Mutations in a minibinder against a zinc-dependent peptidase

A glutamate set among three histidines, the signature of many zinc peptidases, marked the binding site on this target, a zinc-dependent peptidase from the bacterial candidate phyla. Structures and outcomes alike were computed, with a prediction rather than an assay deciding each result.

Target sequence: MIGVFQQESLKLFNIVEGVTKKYLNQSSRHAGFFRLPPNSHNLLRKQYNAITILNHIAAKNKVNFDIKVALVDVDIYIRNMNFIFGLADPSKKTALVSTYRLTGNKMEEHISKEVIHEIGHLLGLRHCSNSKCVMHFSNTLNDTKNKDITFCKDCRKKIG

Starting binder, 64 residues: MVNISPEEFVKLAKERGIKIEDEEQALKDTKEFFKAIDNNVKNGGKKLSISEMISLFKYYPFMN

The binder laid its C-terminal residues against that glutamate, Glu118, the neighbouring His117, His121 and His127, and the target strand from Gly86 to Ala88. Its third helix also covered the target loop around Ile78 and Met81, while its second helix reached target Arg126, Phe137 and Asn139. Each candidate was made from and compared with the current lead, initially this design.

Glu52Tyr made predicted binding much weaker. Binder Glu52, in the third helix, had rested against target Asn80 and hydrogen-bonded to it through the backbone. The tyrosine candidate could not be placed reliably on the target, so it was unclear whether added bulk or lost charge was responsible.

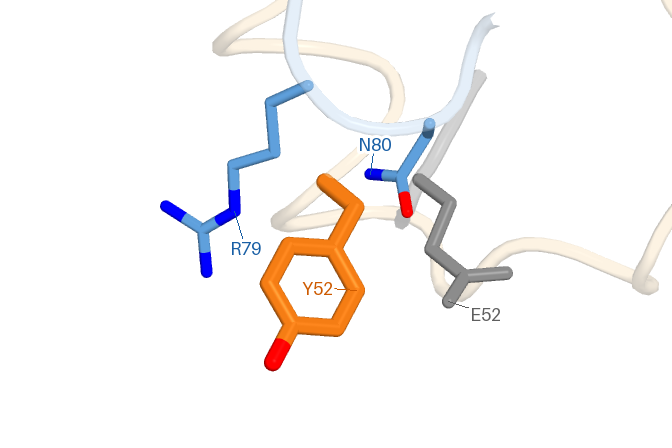
Glu52Tyr near target Arg79 and Asn80, with the old side chain in gray, the new one in orange and target residues in blue. The close-ups each come from a single predicted structure, whose polar contacts are dashed; the description keeps to bonds found in a majority of the models.

With Phe62Asn in the binder, the complex was predicted to be about as stable as before, and the mutation was not kept. Asparagine preserved the backbone-to-backbone hydrogen bond with target Ala88 and the packing against Ala88 and Pro90, suggesting that an aromatic ring was not essential here.

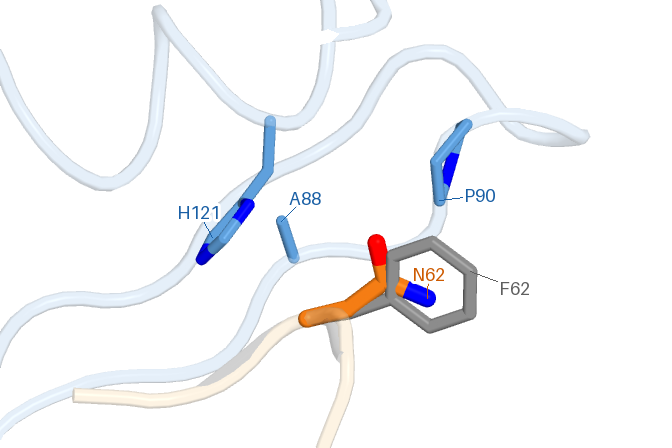
Phe62Asn beside target Ala88, Pro90 and His121.

Introducing Leu56Arg sharply lowered predicted binding. The leucine, in the third helix, had lain against target Ile78 and Met81. Arginine kept Met81 and bonded to the Asn80 backbone but left Ile78, while binder Ala36 and Asn39 lost their hold around target Phe137 and Asn139. A charged group probably suited this greasy patch poorly.

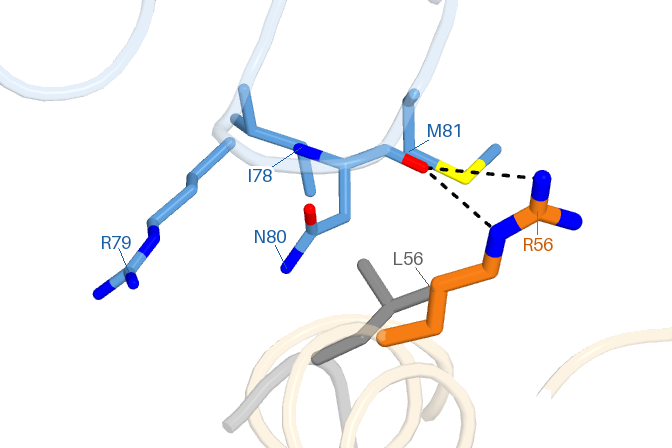
Leu56Arg with target Ile78, Arg79, Asn80 and Met81.

When introduced into the binder, Gly45Gln impaired modelled binding. Both residues merely grazed target Asn82 from the loop between the second and third helices, but binder Ala36 and Asn39 again lost their contacts. Glycine may have allowed a loop shape that helped position the second helix.

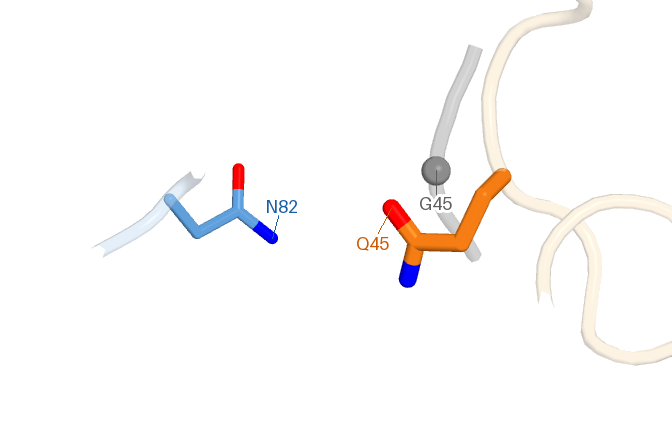
Gly45Gln near target Asn82, with the old binder laid onto the new pose.

As for Leu56Phe, predicted binding suffered. The ring retained the leucine's contacts with target Ile78 and Met81 and added Asn80, yet the same second-helix contacts disappeared. Staying hydrophobic apparently cost less than adding a charge, although neither larger side chain served as well as leucine.

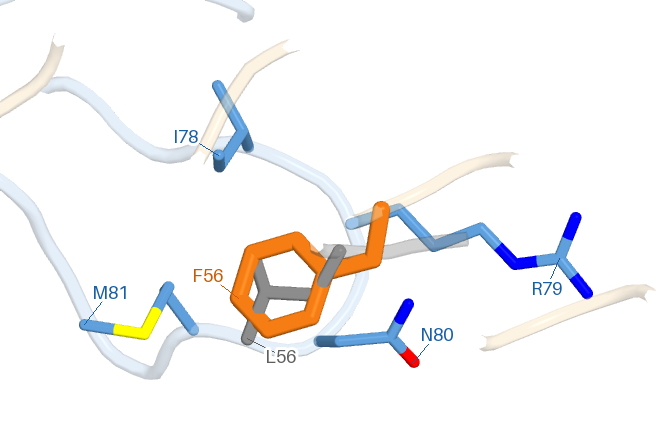
Leu56Phe with target Ile78, Arg79, Asn80 and Met81.

Met63Leu made computed binding far weaker. In the binder's tail, methionine had spanned target Ile78, Met81, Leu87 and Phe137. Leucine gained Ile84 and backbone hydrogen bonds to His117 and His121, but no longer reached Met81 or Phe137. This pocket seemed to need the length and flexibility of an unbranched chain as well as its hydrophobicity.

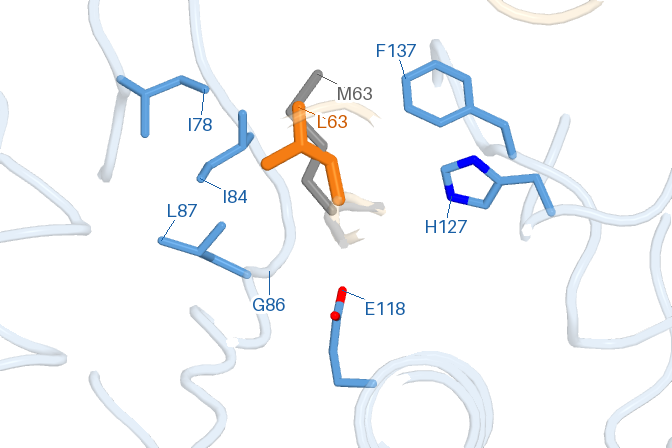
Met63Leu among target residues including Ile78, Ile84, Leu87, His127 and Phe137.

Once the binder acquired Tyr60Phe, the modelled complex was about as stable as before, and the current lead stood. Phenylalanine gave up the hydrogen bond to target His127 but still sat against His127 and Phe137. The ring therefore appeared to matter more than its hydroxyl.

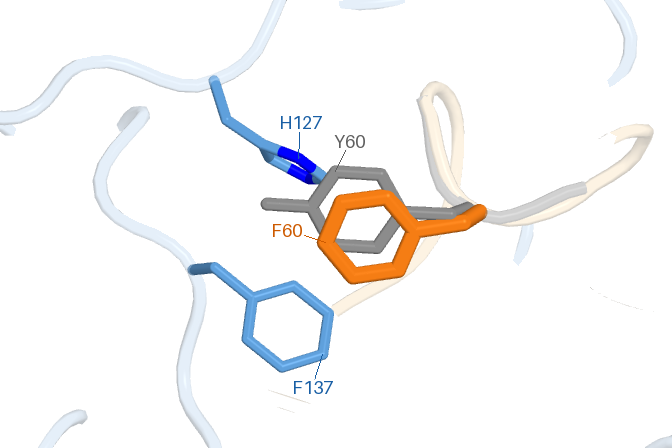
Tyr60Phe beside target His127 and Phe137.

Introducing Tyr59Phe left predicted binding essentially intact, and it was not carried forward either. Both rings lay against target Ile51 and Ile78, nonpolar side chains that offered a hydroxyl no partner, which probably explained the tolerance.

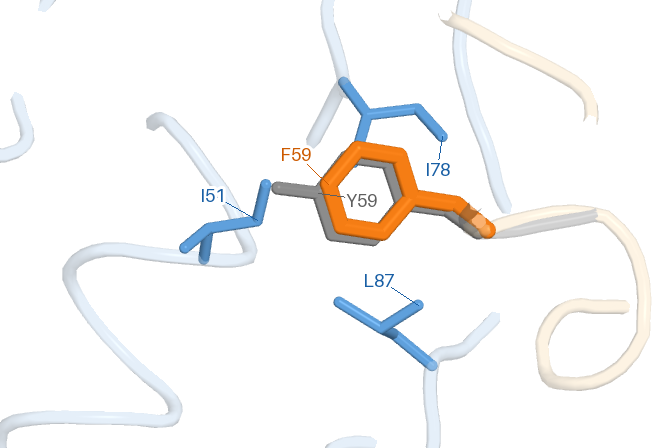
Tyr59Phe with target Ile51, Ile78 and Leu87.

When placed in the binder, Asn64Ile severely impaired predicted binding. The terminal asparagine's side chain had hydrogen-bonded to the backbone of target Phe85, Gly86 and Ser138, while its own backbone engaged Gly86, Ser138, His117 and Glu118. The candidate gave no trustworthy bound arrangement. An isoleucine side chain cannot form hydrogen bonds, so loss of this polar anchor was the likely cause.

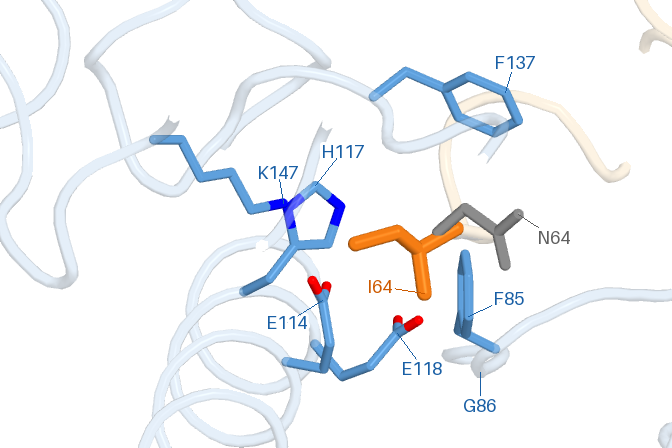
Asn64Ile among target residues including Phe85, Gly86, His117, Glu118 and Phe137.

In the case of Pro61Gln, computed binding was largely unaffected, and proline stayed. Glutamine kept the backbone hydrogen bond to target His121 and added a side-chain bond to Arg126. Binder Asn40 and Asn43 gained bonds to target Asn82, while binder Glu52 let go of Asn80 and Ala36 lost its bond to Asn139. Gains and losses may have cancelled.

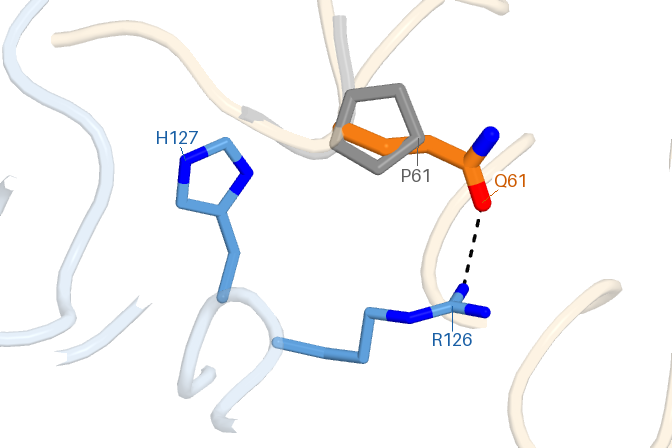
Pro61Gln near target Arg126 and His127.

Pro61Ser made predicted binding weaker. Serine also kept the bond to target His121 and brought similar shifts elsewhere, but it did not engage Arg126, and binder Tyr60 lost its hydrogen bond to His127. The small side chain may have offered too little in exchange for proline.

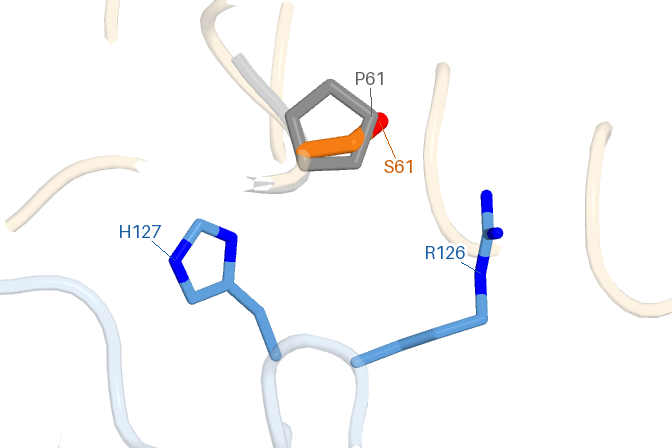
Pro61Ser near target Arg126 and His127.

With Gly44Thr in place, the complex was predicted to be less stable. This loop glycine had only brushed target Asn82, and threonine found no lasting partner. Binder Ala36, Glu52 and Tyr60 all lost hydrogen bonds to the target, so the branched residue plausibly acted by reshaping the loop.

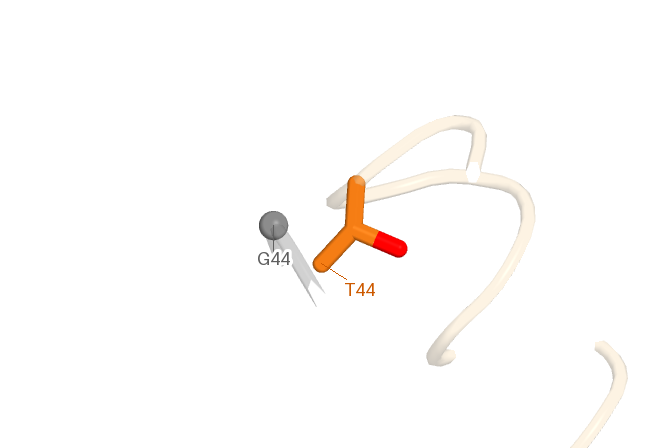
Gly44Thr, with no target residue near enough to be drawn.

Introducing Pro61Ile raised predicted binding, and this candidate became the current lead. Where proline had made a backbone hydrogen bond to target His121, isoleucine leaned against Arg126. Binder Phe62 now touched target His121, and binder Met63 gained packing with Ile84 and a backbone bond to His117. Set beside glutamine and serine, the result suggested that nonpolar contact with the arginine's long side chain was worth more than a polar group here.

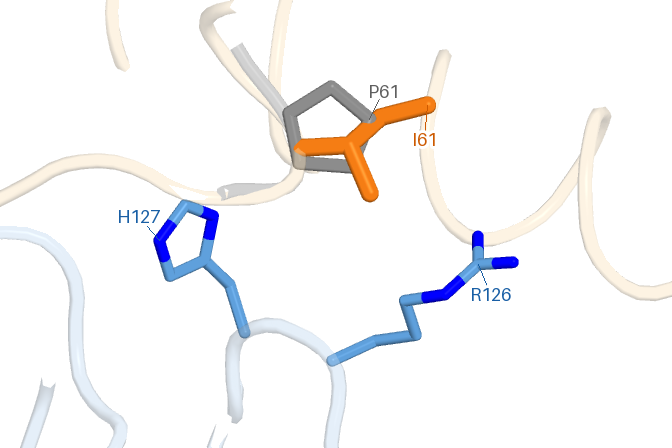
Pro61Ile near target Arg126 and His127.

When added to this new lead, Gln25Lys greatly impaired modelled binding. Both side chains lay against target Arg126 from the second helix, and only the backbone bond from binder Met63 to target His117 was lost, so the contacts explained little. Lysine may have repelled the arginine or competed for its salt-bridge partner, binder Asp29.

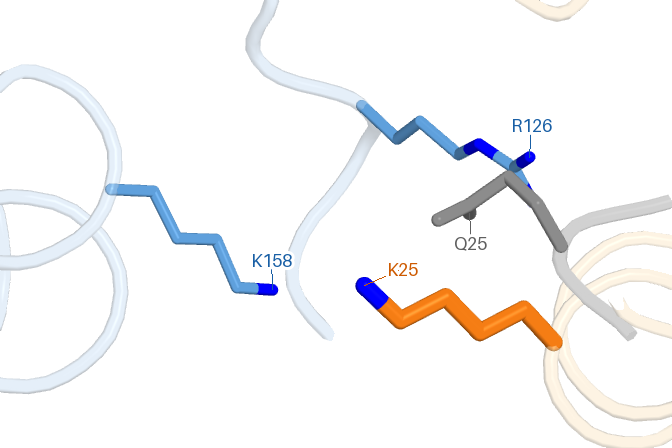
Gln25Lys with target Arg126 and Lys158.

With Phe62Leu, predicted binding suffered badly. In the current lead, the ring touched target Ala88, Pro90, His121 and Arg126. Leucine kept the backbone bond to Ala88 but packed only against Pro90, and binder Met63 lost target Ile84. Asparagine had been tolerated while retaining the Ala88 packing, so that contact may have mattered, though it was tried before Ile61 was present.

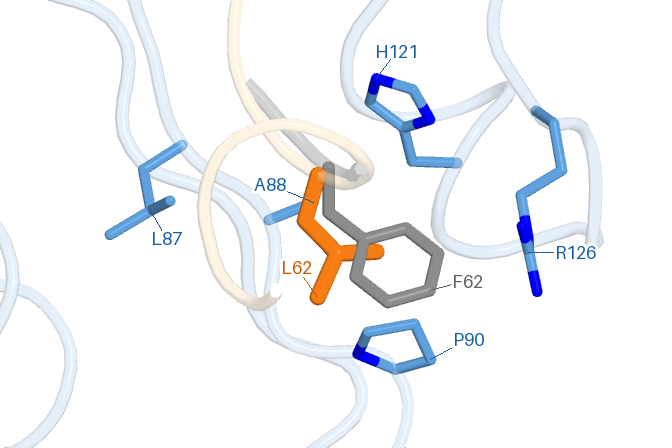
Phe62Leu among target Leu87, Ala88, Pro90, His121 and Arg126.

Asn39Phe made predicted binding stronger and was kept alongside Pro61Ile. In the current lead, this second-helix asparagine had scarcely reached target Asn139. Phenylalanine covered both Asn139 and Thr140, and binder Asn40 gained a hydrogen bond to the target Asn80 backbone. The broad ring probably filled a gap over this loop, polar though its residues were.

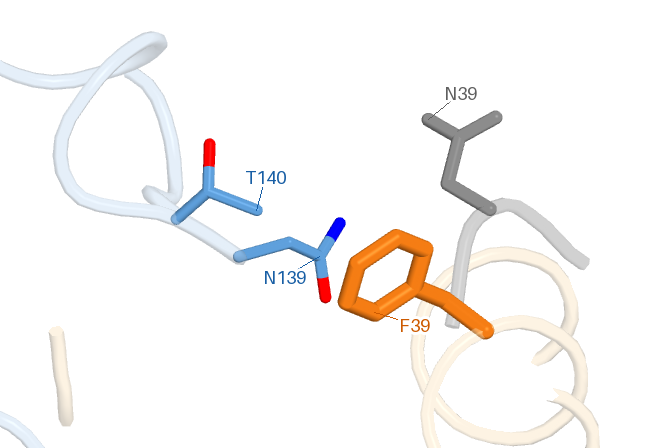
Asn39Phe beside target Asn139 and Thr140.

The best design overall carried Pro61Ile and Asn39Phe. It was predicted to bind better than the starting binder, with a confidently modelled interface.

Final sequence: MVNISPEEFVKLAKERGIKIEDEEQALKDTKEFFKAIDFNVKNGGKKLSISEMISLFKYYIFMN

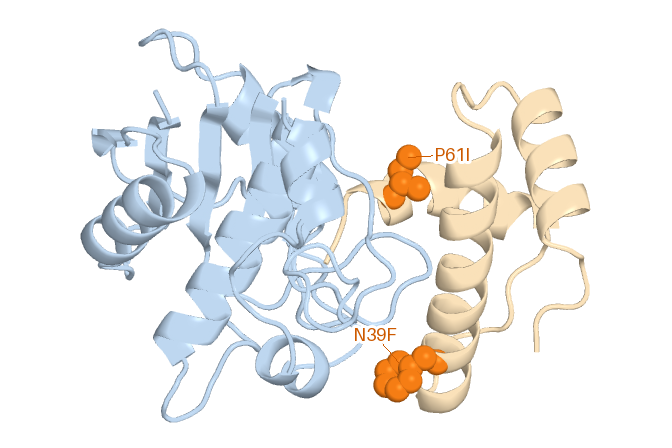
The whole final complex, with the target in pale blue, the binder in pale orange and the side chains changed by Asn39Phe and Pro61Ile as orange spheres.

The predictions favored a binder anchored by its tail, with Asn64 hydrogen-bonding to the target backbone, a long, flexible Met63 in the hydrophobic pocket, and residue 62 both bonding to and packing against target Ala88. In the third helix they favored leucine at 56, accepted either tyrosine or phenylalanine at 59 and 60, and preferred isoleucine at 61 against target Arg126. In the second helix they preferred an aromatic ring at 39 over target Asn139 and Thr140. They disfavored positive charge at binder positions 25 and 56, tyrosine at 52, phenylalanine at 56, serine at 61, branched aliphatic replacements at 62 through 64, and the larger residues tried in place of the loop glycines at 44 and 45.